# Shaping a minibinder against a MazF-family toxin

The target is a MazF-family toxin from Lentilactobacillus kisonensis, possibly one domain of it: MMDTNDVLVAFIAYKEKTGGKTRPVLLISKRGRQLSVFRITSKYQSKSPRIQKAYCHIVDWQQANLRKPSWIDVGQTITINSEKIKVVKIGTLSDADVFRLSEFIEKHRLEAK

The starting binder has 79 residues: QINVAKLVKRLKKSGKSKEELKAYVRKQSEDTKIALIWYLFGESDDDENSPDAVLGRAGGNYAAAFDKLIDRIADSLAQ

Modelled complex:
Amino acid sequence: MMDTNDVLVAFIAYKEKTGGKTRPVLLISKRGRQLSVFRITSKYQSKSPRIQKAYCHIVDWQQANLRKPSWIDVGQTITINSEKIKVVKIGTLSDADVFRLSEFIEKHRLEAK
Amino acid sequence: QINVAKLVKRLKKSGKSKEELKAYVRKQSEDTKIALIWYLFGESDDDENSPDAVLGRAGGNYAAAFDKLIDRIADSLAQ
């Protein structure tokens, strides 16, 4: 059973080439079999400062069962059809990280306006 | 739900042989196998031969991809 703020592993196909990779994602909302998610990534330092502004740090990444320090990309919402894409729940954000994410999204939205 | 980090830790400390690890992984659910592949290989910034990439090219036919990957999964767990 999947709920908001759960950490899932999903196969995300490449847009421009054959194949894809399994990636952690954060469940934002579920409507039937449509999942709205943010990508989770460990690749923060190699990104431009503009991209990094949309990356929310997961402080308690070990509690969430991630294997590396990781960030949530709030700059893009992805829709996944769970009938077509296999998803596996691996953990959930700590309460503190849920709070940090909520504050981060609010600030990010205000700055974009 | 699969706590794959705890599972990997337990398996690495189990003392199981490579063949015992292969047998264990074969019996696991598809969900568990996917989580293991992600945890063991998905963060390595791999080339197109990575287990993650092999799984991605399977086009939903994960059983054949898992069969190809069992040996590599067991090797990673046996380290």
């Amino acid at each position: 059973m999947m709920d908001t703020n759960d950490v899932l592993v999903a196969f995300i196909a490449y847009k421009e080439k054959t194949g894809g990779k399994t990636r952690p994602v954060l469940l934002i909302s579920k409507r039937g079999r449509q999942l709205s998610v943010f990508r989770i990534t460990s690749k923060y330092q190699s990104k431009s400062p503009r991209i990094q502004k949309a990356y929310c740090h997961i402080v308690d990444w070990q509690q969430a069962n991630l294997r590396k320090p990781s960030w949530i990309d709030v700059g893009q919402t992805i829709t996944i059809n769970s009938e077509k894409i296999k998803v596996v729940k691996i953990g959930t954000l700590s309460d503190a990280d849920v709070f940090r994410l909520s504050e981060f999204i609010e600030k990010h939205r205000l700055e974009a306006k | 739900q699969i706590n794959v980090a705890k599972l990997v830790k337990r398996l690495k400390k189990s003392g199981k042989s490579k063949e015992e690890l292969k047998a264990y992984v074969r019996k696991q659910s598809e969900d568990t196998k996917i989580a293991l592949i992600w945890y063991l290989f998905g963060e390595s910034d791999d080339d197109e031969n990575s287990p993650d990439a092999v799984l991605g090219r399977a086009g939903g036919n994960y059983a054949a991809a898992f069969d190809k990957l069992i040996d590599r999964i067991a090797d990673s767990l046996a380290q």

The site combines strands and loops. Binder helix 3 lays I34 against target K86 and V88, and W38 against target V9, P24, L66 and I90. The acidic loop that follows reaches target S42 and K43, while the binder's N-terminus meets target K89.

All structures and outcomes here are computed, and none comes from a measurement. Each mutant is made from the working design, the best so far, and compared with it.

## The acidic loop and its surroundings

Problem. Binder E43 hydrogen-bonds to target S42 and rests against target R67 and K68. Is the E43→M mutant predicted to be better, worse or a tie?

Solution. Worse. Methionine contacts target P24, S42 and K68 and makes a backbone hydrogen bond to K68, but the bond to S42 disappears, as does the backbone link from binder I2 to target K89. This polar, basic patch probably prefers a carboxylate.

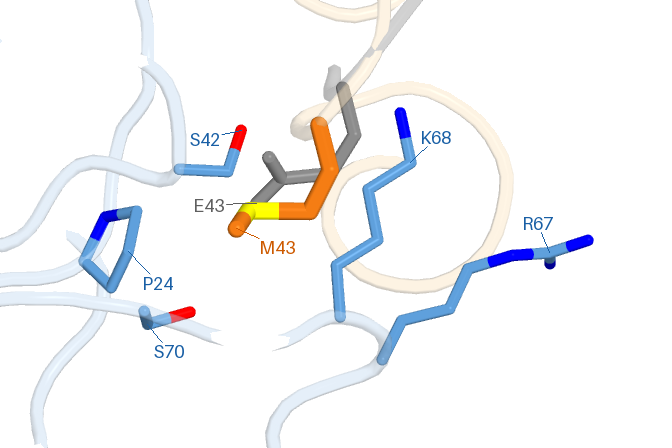
E43→M beside target P24, S42, R67 and K68, with the old side chain gray, the new one orange and target residues blue. Each close-up shows one of several predicted models, with close polar atoms joined by dashes; the text counts only contacts that most of the models share.

Problem. Binder D45 forms a salt bridge with target K43, and binder L55 grazes target T22. What do D45→S and L55→W together do to the predicted interaction?

Solution. Nothing notable, and neither is kept. S45 trades the bridge for a backbone hydrogen bond to target K21, while W55 still only grazes T22. The bridge seems dispensable in this pair.

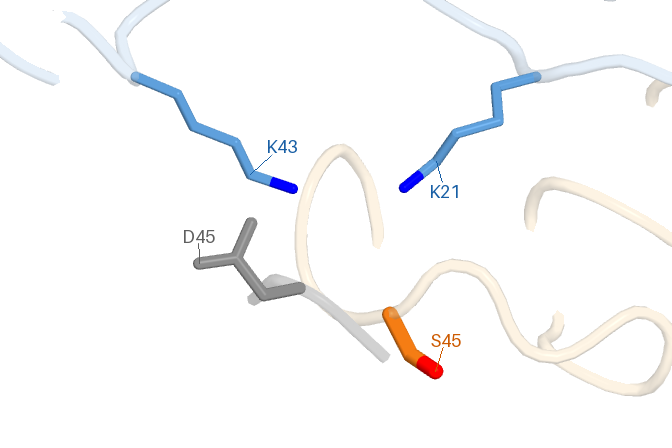
D45→S with target K21 and K43.

Problem. Binder Q1 lies against target K89, and E43 bonds to target S42. Is predicted binding preserved, improved or reduced after Q1→R with E43→T?

Solution. Greatly reduced. The binder has no reliable placement, so new contacts cannot be read. Adding positive charge and removing negative charge may both be unwelcome on this basic surface, but their effects cannot be separated.

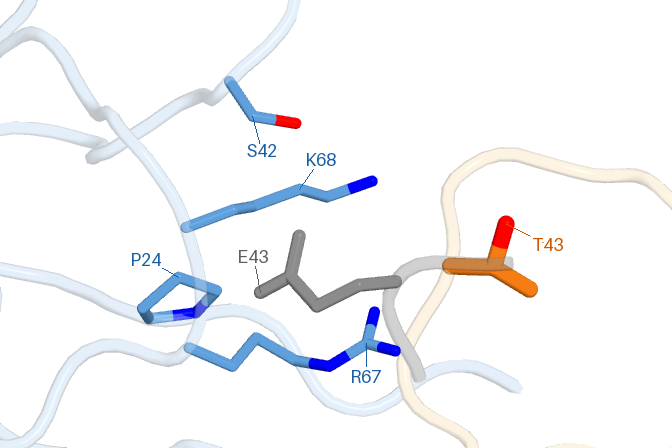
E43→T with target P24, S42, R67 and K68.

Problem. Binder V54, in helix 4, makes no lasting target contact. Does V54→E weaken the predicted interaction?

Solution. No, it is essentially unaffected. E54 also stays clear of the target, which likely explains the tie, although binder D52 gains a salt bridge with target K21. The working design is unchanged.

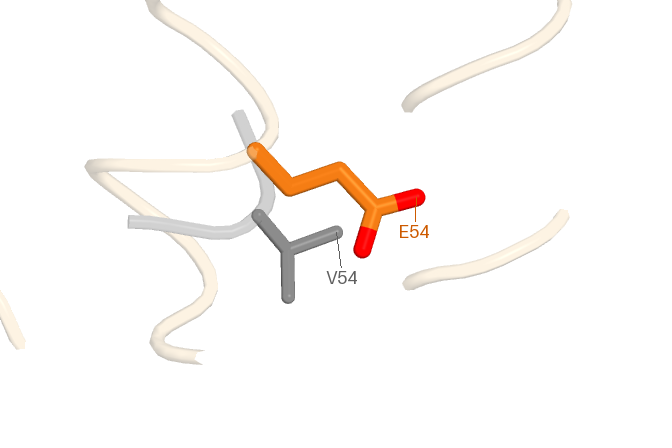
V54→E, with no target residue near enough to draw.

Problem. Binder N3 brushes target N65, and E43 sits by target S42, R67 and K68. Is N3→L with E43→V predicted to be better, worse or a tie?

Solution. Far worse, and the binding mode becomes uncertain. Valine cannot reproduce glutamate's side-chain hydrogen bond. All three mutants lacking E43 fare worse, suggesting that it matters, though N3→L may share the blame here.

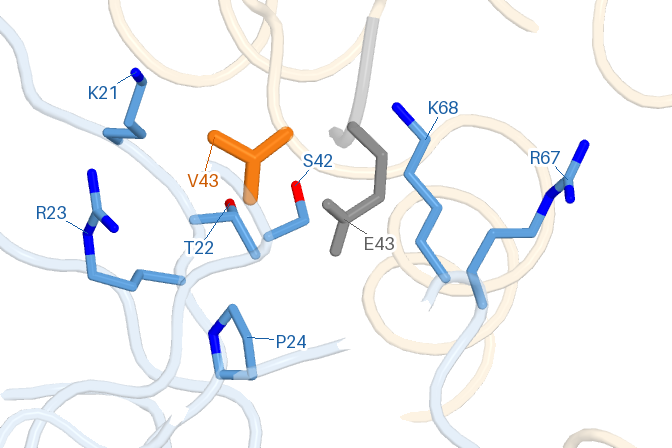
E43→V with target residues including P24, S42, R67 and K68.

Problem. Binder L69, in helix 5, has no consistent target contact. What does L69→I do to the modelled interaction?

Solution. The interaction holds. Isoleucine finds no steady partner either, so this conservative swap probably matters little to the interface. Leucine stays.

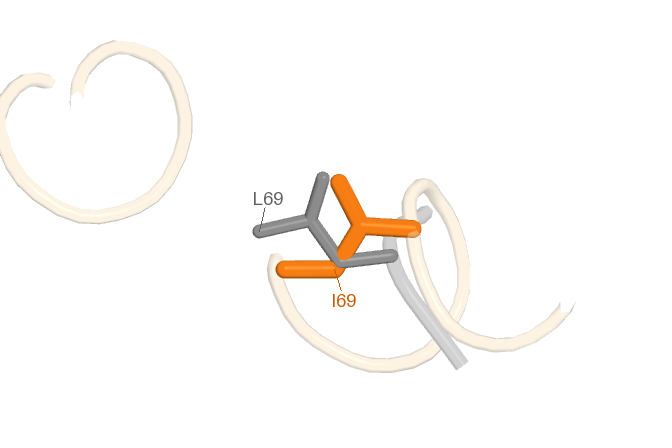
L69→I, with no target residue within drawing range.

## Helix 3 and the neighbouring loop and helix

Problem. Binder W38 nestles among target V9, P24, L66 and I90, while V54 has no steady partner. Is predicted binding preserved, improved or reduced after W38→Y with V54→E?

Solution. Improved, and this mutant becomes the working design. Y38 keeps those contacts, adds target T22 and R67, and hydrogen-bonds to the R67 backbone. The binder shifts, bringing its I34 onto target F11, its I37 onto target T22 and its Y62 into a bond with the F11 backbone.

Since V54→E alone ties and E54 still has no steady contact, tyrosine is the likely cause. Its ring suits the hydrophobic pocket, and its hydroxyl can reach a polar partner at the rim.

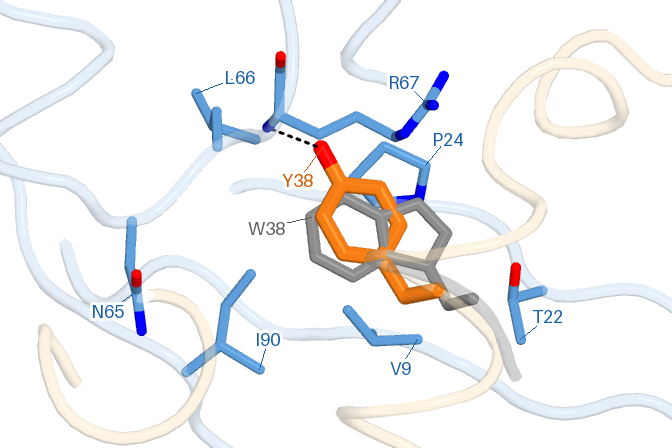
W38→Y among target V9, T22, P24, L66, R67 and I90.

Problem. In the working design, binder D46 hydrogen-bonds to target T41. Does D46→H weaken the predicted interaction?

Solution. Yes. H46 loses that bond and only skims target K21. The binder moves, gaining backbone hydrogen bonds but drawing its I37 and Y38 off target T22. A small acid probably suits these basic surroundings better than a mostly neutral ring.

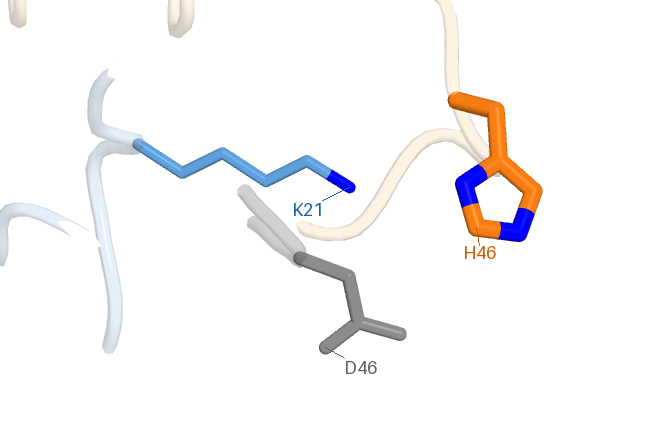
D46→H near target K21, with the old binder laid onto the new pose.

Problem. Binder G42 lightly touches target T22 and R67, and E54 has no regular partner. Is G42→S with E54→L predicted to be better, worse or a tie?

Solution. Worse. S42 of the binder only brushes target P24 and R67, and L54 makes no steady contact. Binder D46 gains salt bridges, but helix 3 loses packing against target F11 and T22 as the binder shifts. The loop may need glycine's flexibility, though neither substitution is tested alone.

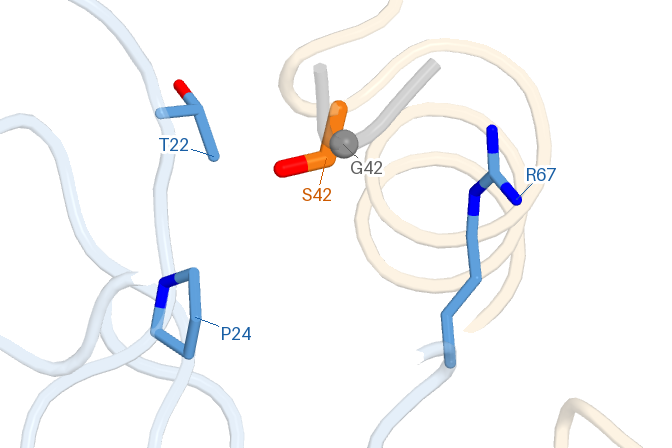
G42→S with target T22, P24 and R67.

Problem. Binder P51 has no stable target contact, and D52 just reaches target Q76. What do P51→K and D52→E do to the computed interaction?

Solution. Little changes, and the pair is not retained. K51 finds no partner, while the longer E52 forms a salt bridge with target R39. Lost packing between binder Y39 and target R67, and between binder L69 and target G19, may offset the gain.

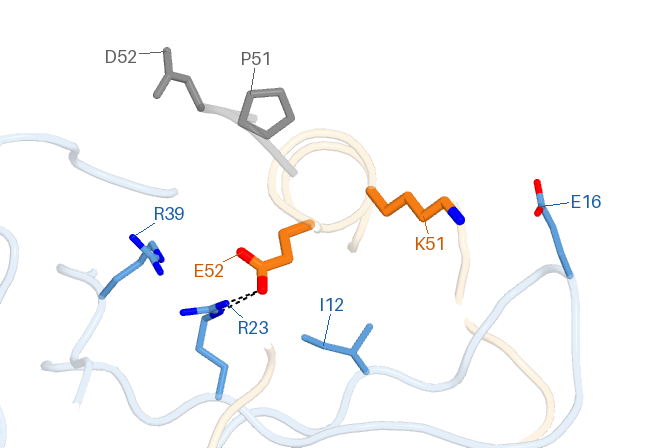
P51→K and D52→E with target I12, E16, R23 and R39, the old binder laid onto the new pose.

Problem. Binder I37 sits against target F11 and T22. Is predicted binding preserved, improved or reduced after I37→L?

Solution. Preserved, and isoleucine stays. L37 makes no steady contact, and the shifted binder loses other links to F11. New backbone hydrogen bonds, from binder L40 to target R67 and binder S44 to target K21, may compensate.

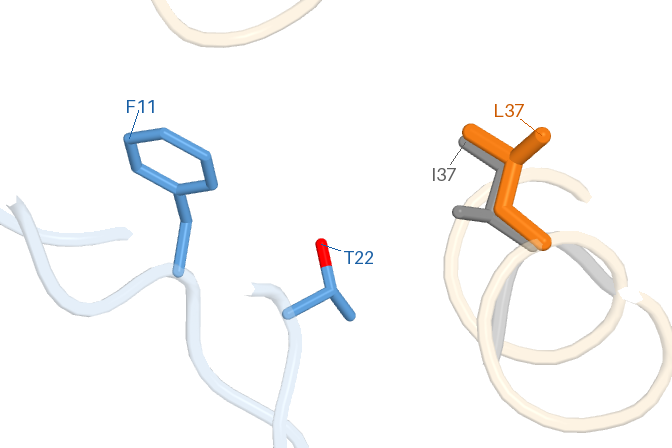
I37→L with target F11 and T22.

Problem. Binder D45 now has no persistent target contact. Does D45→M weaken the predicted interaction?

Solution. Yes. M45 merely skirts target K21 and K43, and the contacts do not explain the decline. Since serine is tolerated here alongside L55→W, an exposed hydrophobic side chain may be the problem, more than the lost charge.

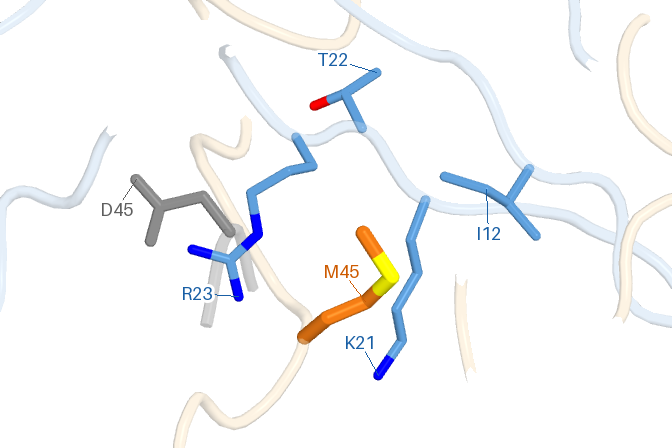
D45→M with target I12, K21, T22 and R23, the old binder laid onto the new pose.

Problem. Binder E30 forms a salt bridge with target K86, and Y38 fills its pocket while bonding to the target R67 backbone. Is E30→Q with Y38→F predicted to be better, worse or a tie?

Solution. Far worse. Q30 scarcely reaches K86, F38 keeps only target V9, and the displaced binder loses contacts with target F11 and T22. Removing both a charge and a hydroxyl probably frees two anchors of helix 3, with each one's share unknown.

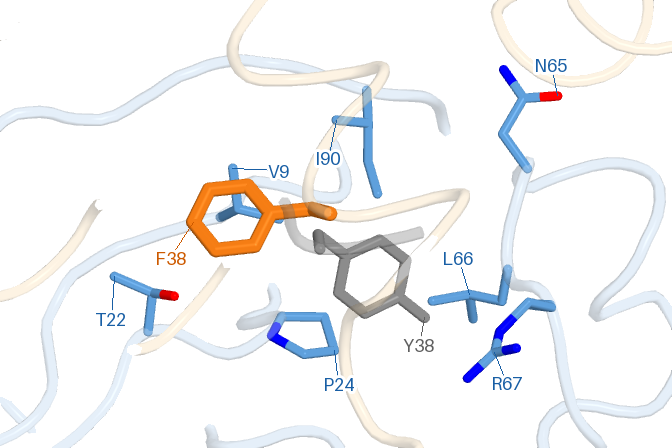
Y38→F among target V9, T22, P24, L66, R67 and I90.

Problem. Binder I37 still leans on target F11 and T22. What does I37→H do to the predicted interaction?

Solution. It tightens the interaction, and H37 joins the working design. Histidine hydrogen-bonds to T22. Binder G42 adds a backbone bond to T22 and binder E43 bonds to target T41, although the bridge from binder D31 to target K86 is lost. A polar partner for threonine plausibly offers something that neither isoleucine nor leucine can.

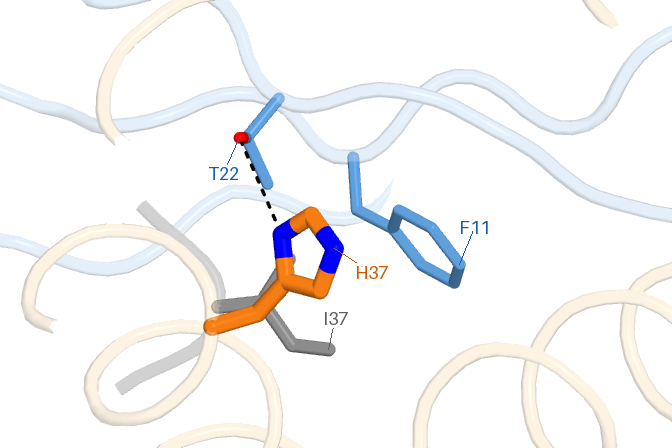
I37→H with target F11 and T22.

## Around the target's 84–91 segment and the pocket

Problem. Binder A58, in the loop before helix 5, presses against target I85. Is predicted binding preserved, improved or reduced after A58→G?

Solution. Improved, so G58 is carried forward. Glycine only grazes target K15, K84 and I85, but binder R57 no longer sits close to the like-charged target K21. Binder Q1 and I2 regain their hold on target K89, and binder Y39 settles against target R67. A smaller, more flexible residue may let the whole binder seat better.

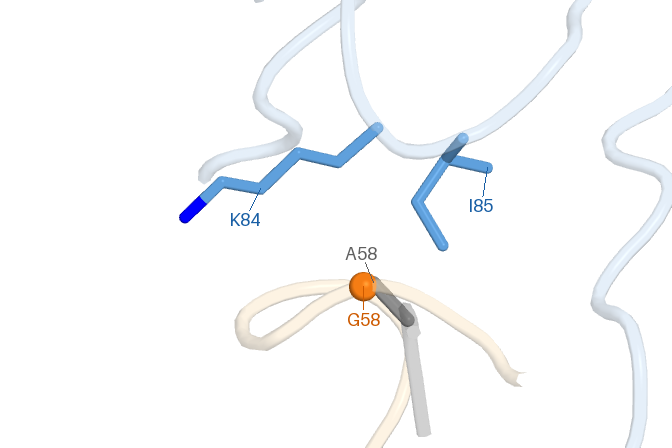
A58→G with target K84 and I85.

Problem. Binder Y38 contacts target V9, P24, L66, R67 and I90, and D46 now forms salt bridges with target K21 and R23. Does Y38→L with D46→N weaken the predicted interaction?

Solution. Yes, greatly. L38 touches target V9, T22 and P24 but loses L66, I90 and the bond to R67. Neutral N46 forfeits both bridges. Either loss could matter, and both fit the earlier results at these positions.

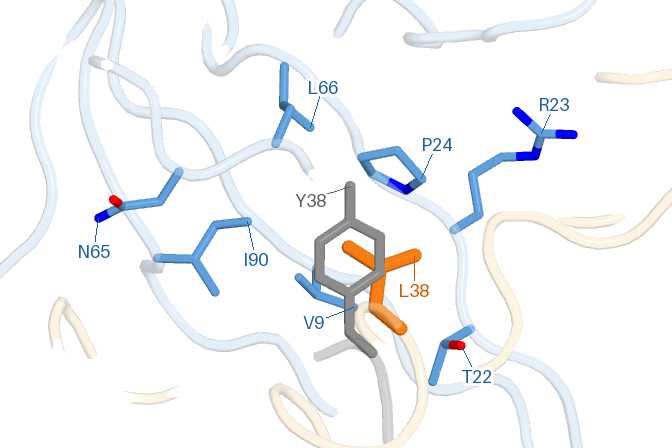
Y38→L with target residues including V9, T22, P24, L66 and I90.

Problem. Binder I2 lies on target V88 and pairs backbone to backbone with target K89. Is I2→F predicted to be better, worse or a tie?

Solution. Worse. F2 hardly meets V88, the backbone bond is gone, and binder Q1 leaves target K89, I90 and G91. Beta-branched isoleucine probably suits pairing along this strand better than a bulky ring does.

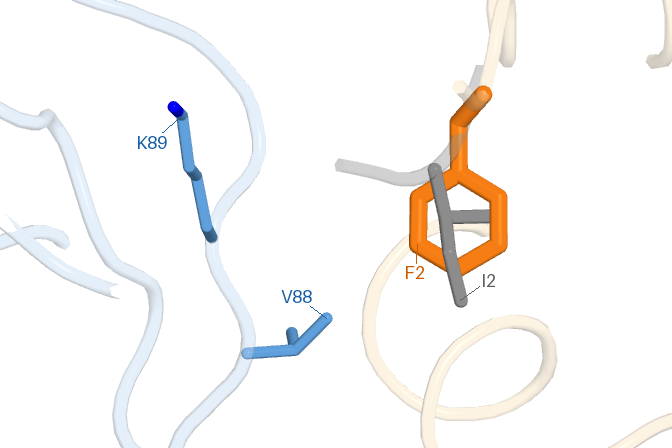
I2→F with target V88 and K89.

Problem. Binder F66, in helix 5, rests on target F11 and K86. What does F66→T do to the modelled interaction?

Solution. It loosens the interaction greatly. T66 keeps F11 but loses K86. Binder E30 also loses its bridge to K86, and new contacts there from binder D31 and I34 do not make up for it. The large ring likely both covers the target and supports helix 3.

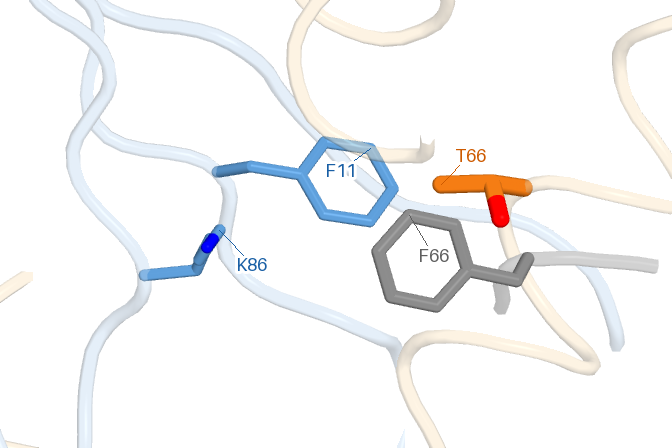
F66→T with target F11 and K86.

## The whole interface

The best design carries I37→H, W38→Y, V54→E and A58→G. It is predicted to bind far better than the start, with a confidently modelled interface.

Its sequence is: QINVAKLVKRLKKSGKSKEELKAYVRKQSEDTKIALHYYLFGESDDDENSPDAELGRGGGNYAAAFDKLIDRIADSLAQ

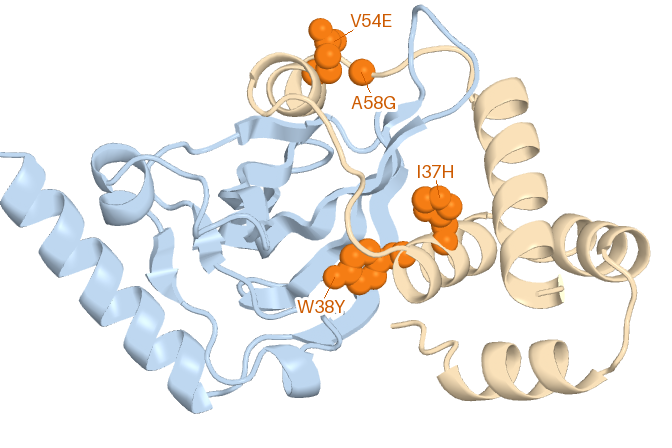
The final complex, with the target pale blue, the binder pale orange and side chains that differ from the start as orange spheres.

The predictions favor a hydrophobic centre with well-placed polar groups. Binder position 38 does best with tyrosine, which occupies the pocket of target V9, P24, L66 and I90 and bonds to the R67 backbone. Position 37 favors histidine beside target T22. Binder I34, Y62 and F66 cover target F11, and position 66 appears to need a large hydrophobic side chain. At the edges, the predictions favor isoleucine at binder position 2, along target V88 and K89, and glycine at position 58.

Around this centre, the target's basic and polar residues appear to want acids: binder E43 near target T41, S42 and K43, binder D46 near target K21 and R23 and, less certainly, binder E30 near target K86. Binder positions 51, 52, 54 and 69 tolerate some change without clear benefit.

The predictions argue against methionine at 43 or 45, removing the acid at 46, a bulky ring at 2 and a small polar residue at 66. On evidence from paired substitutions only, they also discourage losing the hydroxyl at 38 or the glycine at 42.